Fitting a minibinder to a greasy patch among acidic side chains

This site on a Brachybacterium acetyltransferase, annotated as a ribosomal protein N-acetylase, posed a mixed chemical problem. Aromatic and aliphatic side chains lay close to many carboxylates, so a 65-residue minibinder had to cover nonpolar surface while accommodating charge. All structures and binding effects described here were computed, and none was measured.

Target sequence: MIRLRPLHPDDAGTIAGWAADPVFVEHAGWSPDLERSTMYEFWHGVAIAPPRELVRLVATLEGEIVGYADLHGADPSERELGYAVGPSARWGQGLGTAVARAGLSHGFDELGLEEIWAEAPPANTASVRILERLGMRRTGTGDEDEFLGEPTRCAQYRITRREHARLSGPAAPPAPAPGPTGTARYR

Starting binder: MSAALDRLRRRMREYFSPSEQEQAERFLRLAGRDPAWVRRVARNPELVLRRIARQAFGSRLRRRR

Modelled complex:
Amino acid sequence: MIRLRPLHPDDAGTIAGWAADPVFVEHAGWSPDLERSTMYEFWHGVAIAPPRELVRLVATLEGEIVGYADLHGADPSERELGYAVGPSARWGQGLGTAVARAGLSHGFDELGLEEIWAEAPPANTASVRILERLGMRRTGTGDEDEFLGEPTRCAQYRITRREHARLSGPAAPPAPAPGPTGTARYR
Amino acid sequence: MSAALDRLRRRMREYFSPSEQEQAERFLRLAGRDPAWVRRVARNPELVLRRIARQAFGSRLRRRR
Repeated sequence: MIRLRPLHPDDAGTIAGWAADPVFVEHAGWSPDLERSTMYEFWHGVAIAPPRELVRLVATLEGEIVGYADLHGADPSERELGYAVGPSARWGQGLGTAVARAGLSHGFDELGLEEIWAEAPPANTASVRILERLGMRRTGTGDEDEFLGEPTRCAQYRITRREHARLSGPAAPPAPAPGPTGTARYR
Repeated sequence: MSAALDRLRRRMREYFSPSEQEQAERFLRLAGRDPAWVRRVARNPELVLRRIARQAFGSRLRRRR
């Protein structure tokens, strides 16, 4: 079972290690070519003093860090969801969907949000599948962006608190999830 | 590569809130110690700005509302 908790400075070493995984770095949208020590200092600092607009949560599976979920925004009723599973060797085991679903539940239940949105490049089919598995509705197309060196416009998705509550009821077990690291266009 | 970093900072002011600018500036100071990263800024500052937003805030680069 995936559990979310606030990012702690002691998590920085594990997460910074994912900078050595170029597949993860590219799909998460991290800056390439940065030293592990640089990434350690950055993650350590964001844990101590995050931006006002960011709730960043570490995802654990049986006590091990497997990813993170972000809820970003200044509006009291809506935020943008981001998520990542690392390193890329952990992909293909349903963790992306599990982390992202836990992020939605945190946003609705703990932050009291009414709506959560996300975006993914259409060519990032694994992230698109994760957003669809979460029950998020396609709502439009974003501004110009780039994915894997190609111009793109992200597909935009939204889900309301009511929609999430209806889909997350006791009726359905989680599907086995094959997806890779699913950072919507946000890692 | 001071001019490239100054251009990036101007773009950060266009897109990021003051709180986000503070965090992005911290990232820029750390990453700016790496010459390869600075060369990427010079070649494609827009891509670097998008990566800062994703990495530092979990957010897509978009205009402030």

Every substitution was made in the binder, and each mutant was built from and compared with the running best, initially the starting design.

The first mutant, A53K with Q55R, was a far poorer predicted binder. Binder Gln55 had rested against target Trp30 and Met39 and hydrogen-bonded to the Ser31 backbone. Arginine kept the packing but lost that bond, and its charge may have suited the nonpolar surroundings badly. The new lysine only grazed target His72.

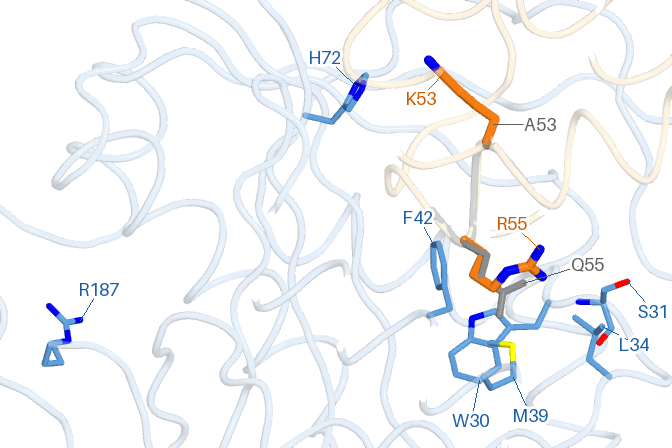
Q55R and A53K near target Trp30, Met39 and His72, with old side chains gray, new ones orange and target residues blue. Here and below, any dashes link polar atoms that lie close in one sampled model; the description keeps to bonds found in a majority of the models.

F27I, D34P, A56P and R64G gave a far poorer predicted binder, with no reliable placement on the target. Binder Phe27 and Ala56 had both touched target Phe42. Proline at 56 could have disrupted the fourth helix, though the four effects could not be separated.

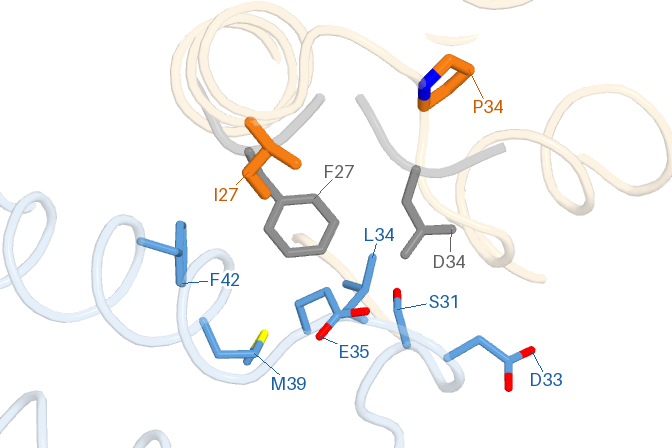
F27I and D34P overlaid on the earlier pose, near target Asp33, Leu34 and Phe42.

E20A with R40I was also a far poorer predicted binder. Binder Glu20 had hydrogen-bonded to target His72 and lain against Glu53, whereas alanine made no lasting contact. Isoleucine at 40 still touched target Asp33 but could not replace arginine's salt bridge to it.

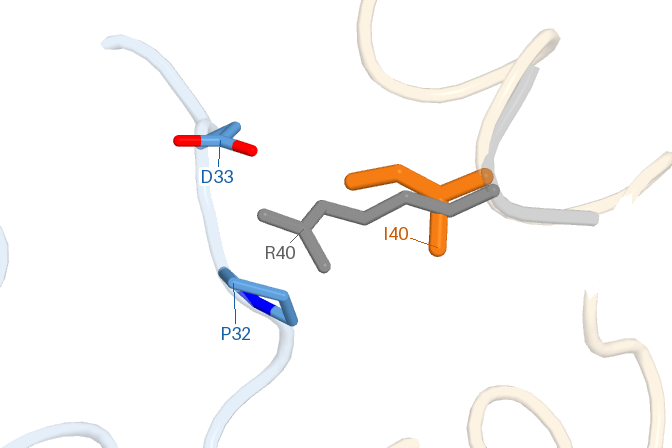
R40I beside target Pro32 and Asp33.

Pairing E20A with R64E again produced a far poorer predicted binder. Position 64 had no steady contact before or after, which pointed toward Glu20. Its bond to target His72 may have outweighed repulsion from Glu53, although added negative charge at 64 could also have hurt.

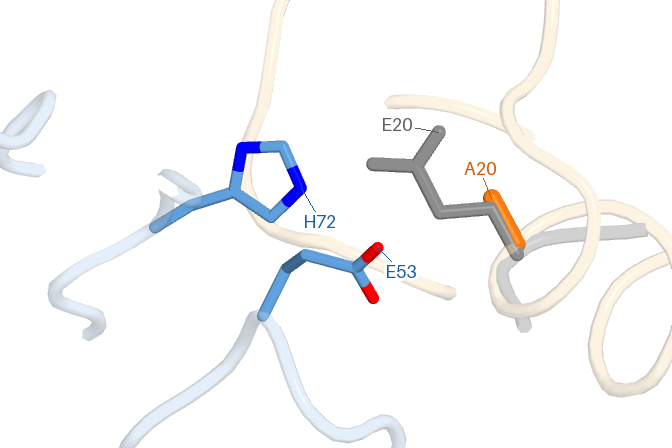
E20A beside target Glu53 and His72.

The E20A and Q55L mutant was likewise a far poorer predicted binder. Leucine extended position 55's packing to target Phe42 and Trp43, but the His72 bond was gone. As in both other E20A mutants, binder Gln23 also lost touch with target Val46.

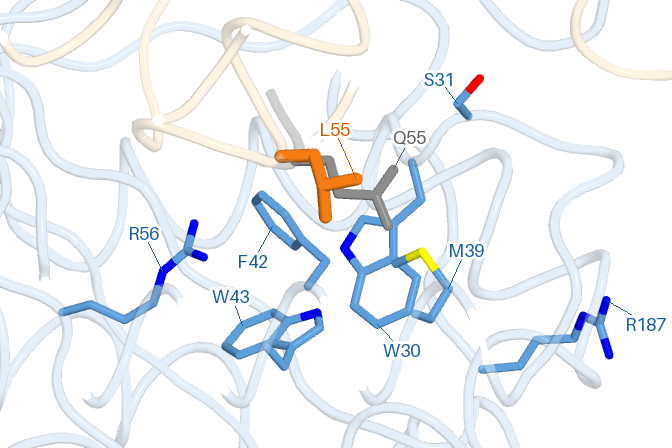
Q55L among target Trp30, Met39, Phe42 and Trp43.

R51Q with Q55L made a better predicted binder and became the running best. Binder Leu55 nestled among target Trp30, Met39, Phe42 and Trp43, a pocket chemically suited to a hydrocarbon, this time with the binder's Glu20 intact. Gln51 gave up arginine's salt bridge to target Glu26 but hydrogen-bonded to Ser31, perhaps replacing the bond that Gln55 had supplied.

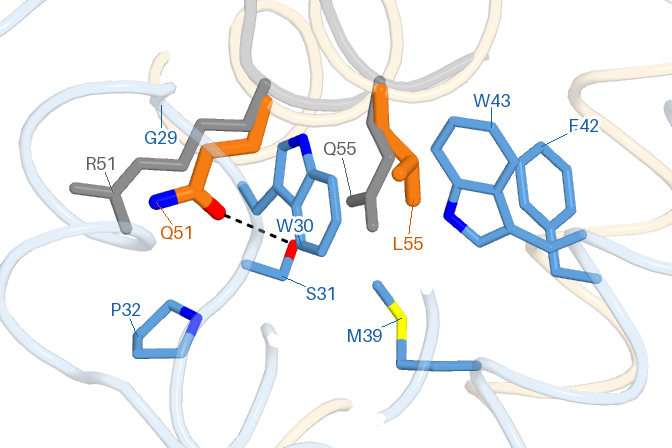
Q55L and R51Q near target Trp30, Ser31, Met39 and Phe42.

Combining S17P, R26E, F27Y and R33L yielded a far poorer predicted binder that found no dependable pose. Proline could not reproduce binder Ser17's hydrogen bond to target Glu53, and losing two arginines made the second helix less positive near target Glu41.

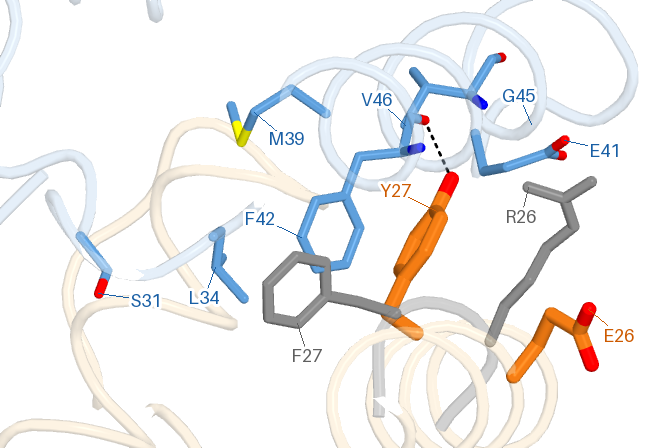
F27Y and R26E near target Leu34, Glu41 and Phe42.

S17L, R26E, F27Y and R50Q also made a far poorer predicted binder. Binder Tyr27 preserved the packing on target Leu34 and Phe42, but Leu17 lost the hydrogen bond to target Glu53 and Gln50 lost the salt bridge to Asp145. Those losses, along with charge reversal at 26, were plausible causes.

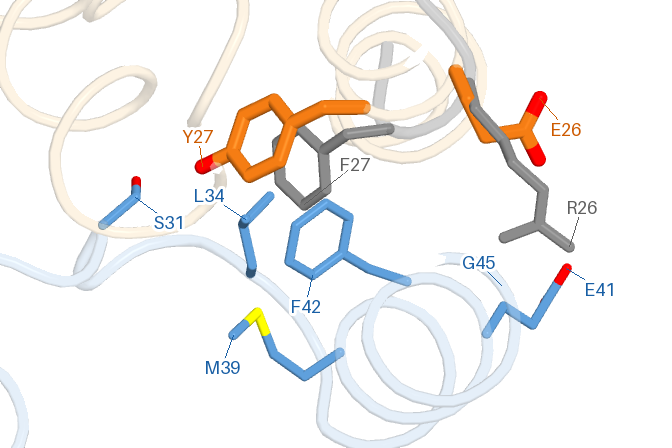
F27Y and R26E beside target Leu34, Glu41 and Phe42.

S59T with R60A was a better predicted binder and was carried forward. Binder Thr59 lay against target His72 and Glu80, where serine had touched the first and hydrogen-bonded to the second. Ala60 surrendered arginine's salt bridge to target Asp145 and most of its packing. The contacts did not readily explain the gain.

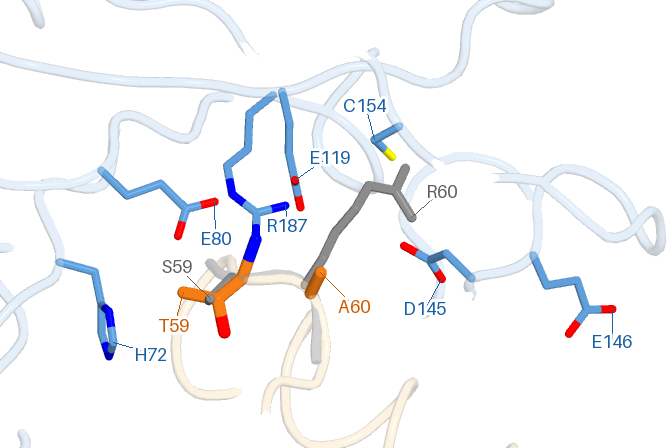
R60A and S59T near target His72, Glu80, Glu119 and Asp145.

R33Q with F57L gave a poorer predicted binder. Glutamine removed binder Arg33's salt bridge to target Glu41, while leucine only brushed target Pro51, on which the larger Phe57 ring had rested. Either loss could have mattered.

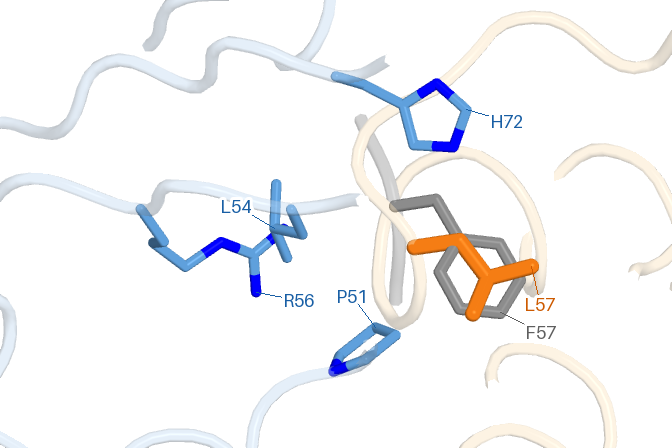
F57L near target Pro51, Leu54 and His72.

Together, M12F, S17T, R54Y and R62K produced a better predicted binder, the new running best. Binder Tyr54 replaced a salt bridge to target Asp145 with packing and a hydrogen bond, and removed a positive charge near target Arg185. Thr17 kept the bond to target Glu53 and added packing. Lys62 preserved salt bridges to target Glu80 and Glu119, and position 12 stayed off the interface. No single substitution could be credited.

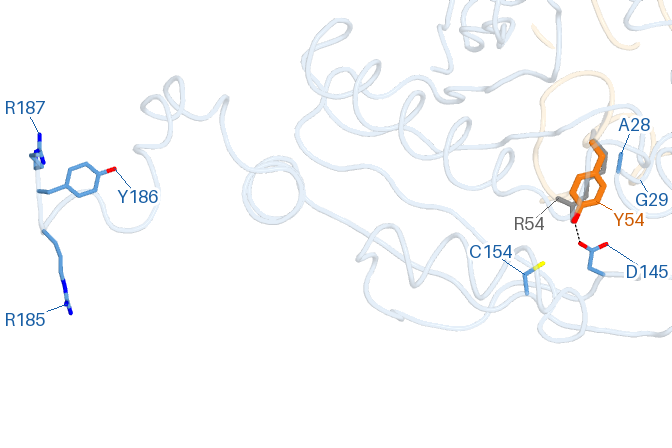
R54Y near target Gly29, Asp145 and Arg185.

The mutant carrying R33F, R40M, L55F and A60L was a far poorer predicted binder, without a trustworthy pose. It removed the binder arginine paired with target Glu41, and phenylalanine may have overfilled the pocket that held Leu55.

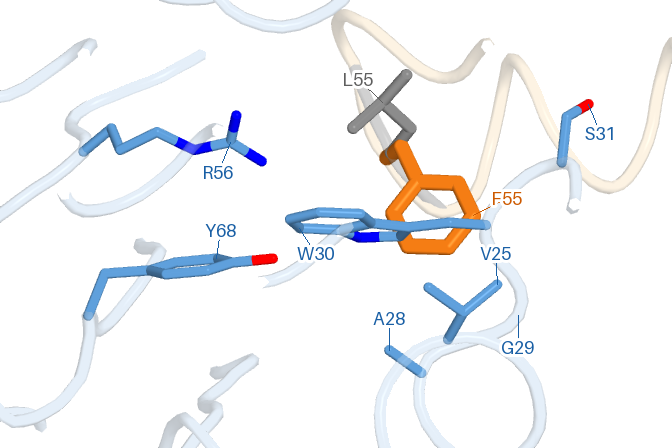
L55F overlaid on the earlier pose, near target Trp30, Ser31 and Arg56.

E20P with L30I was a far poorer predicted binder too, and could not be placed reliably. Proline removed the side chain that bonded to target His72 and may have distorted the second helix. Isoleucine brought different branching where binder Leu30 had met target Glu41 and Phe42.

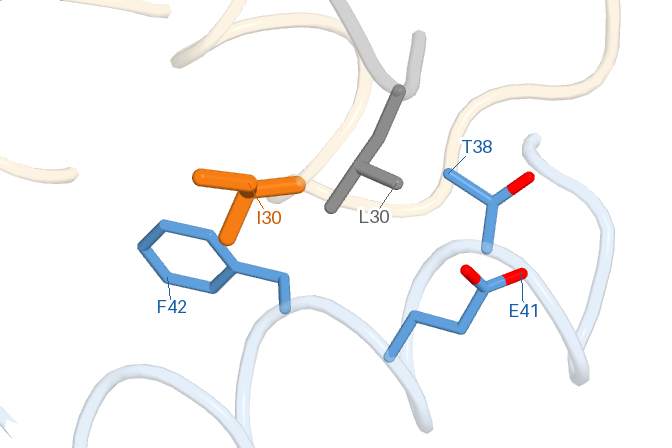
L30I overlaid on the earlier pose, near target Thr38, Glu41 and Phe42.

From E20F, F27R, R40F and G58A came another far poorer predicted binder with an uncertain pose. Besides sacrificing binder Glu20, it put a charge where Phe27 had covered target Leu34 and Phe42, probably a costly exchange.

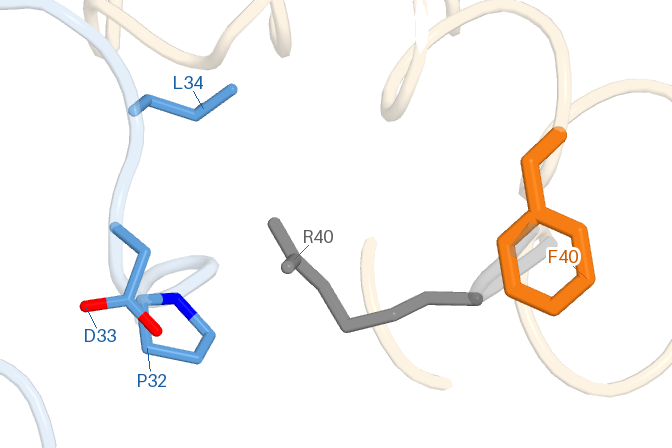
R40F overlaid on the earlier pose, near target Pro32, Asp33 and Leu34.

E20K, F27H, L47A and F57Y similarly gave a far poorer predicted binder and no credible placement. Lysine might have seemed a natural partner for target Glu53, but any benefit was lost in a mutant that also made two of the binder's contacting rings more polar.

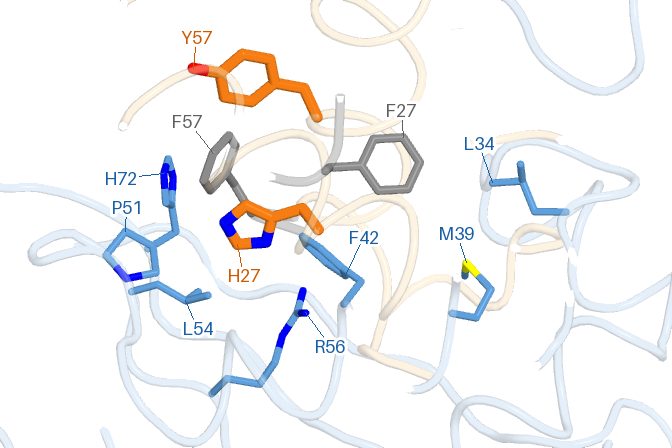
F57Y and F27H overlaid on the earlier pose, near target Leu34, Phe42, Pro51 and His72.

S19G, V41A, L55I and A56V left predicted binding about unchanged, and the running best stood. Binder Ile55 held the pocket except for target Trp43, and Val56 touched target Phe42 as alanine had. Gly19 lost serine's bond to the target Arg52 backbone, which therefore seemed dispensable.

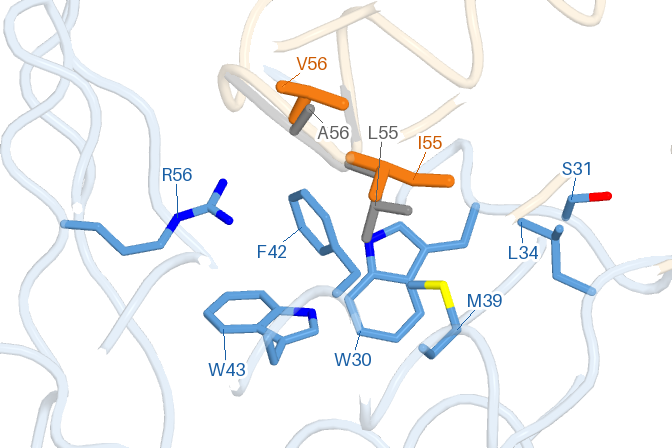
L55I and A56V near target Trp30, Met39, Phe42 and Trp43.

S19G, Q23G, W37F and A60R made a far poorer predicted binder. Gly23 abandoned glutamine's contacts with target Phe42, Val46 and Ala49, and Phe37 lost tryptophan's hydrogen bond to target Ser31. The restored Arg60 paired with target Asp145, but binder Tyr54 lost its hold there, suggesting that the two competed.

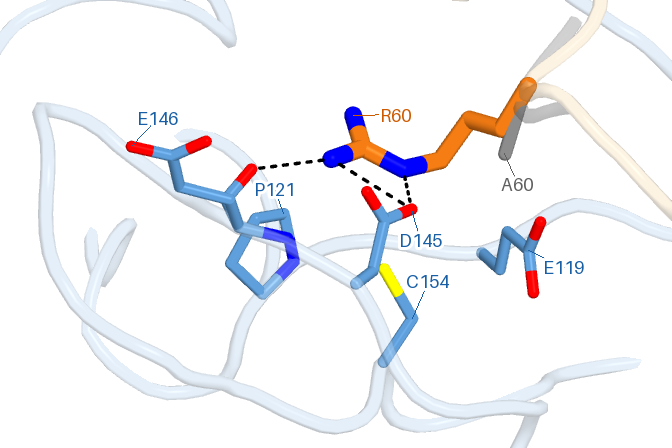
A60R near target Glu119, Asp145 and Cys154.

S19E with L55I was neither a better nor a poorer predicted binder, and was not kept. Binder Glu19 bonded to the backbone of target Arg52 and Glu53, a gain perhaps offset by repulsion from the Glu53 side chain. Isoleucine again filled the pocket without reaching target Trp43.

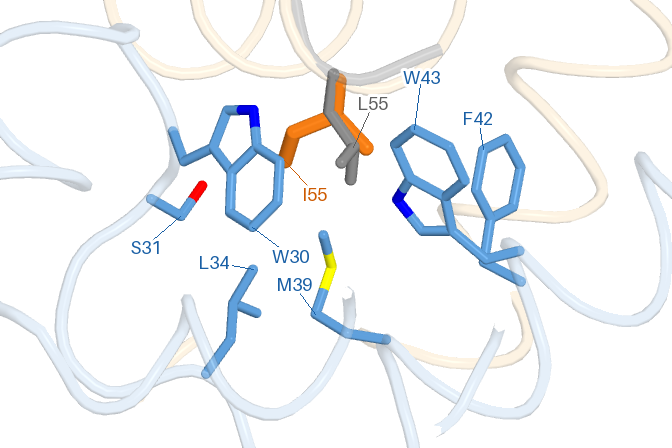
L55I near target Trp30, Met39, Phe42 and Trp43.

The best design overall carried M12F, S17T, R51Q, R54Y, Q55L, S59T, R60A and R62K. It was a far better predicted binder than the start, with a confidently modelled interface.

Final binder: MSAALDRLRRRFREYFTPSEQEQAERFLRLAGRDPAWVRRVARNPELVLRQIAYLAFGTALKRRR

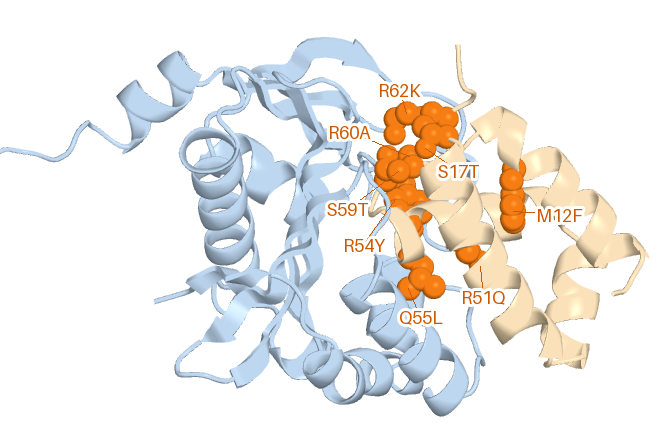
The final complex, with the target pale blue, the binder pale orange and side chains that differ from the start as orange spheres.

The predictions favored a nonpolar center with well-placed polar contacts around it. Binder position 55 suited leucine or isoleucine against target Trp30, Met39 and Phe42, with Phe27, Leu30 and Phe57 covering nearby surface. Around these, the favored binder had Glu20 bonded to target His72, Gln23 against Val46, Gln51 and Trp37 bonded to Ser31, and a hydroxyl at 17 for Glu53.

For the target's acids, the predictions favored binder Arg33 at Glu41, Arg50 and Tyr54 at Asp145, and a basic residue at 62 for Glu80 and Glu119. More positive charge was not automatically helpful, since improved mutants shed arginines at 51, 54 and 60. Since substitutions always came in groups, the cautions were inferences: avoid replacing Glu20, putting proline or glycine at key helical contacts, and placing charge at 27 or 55.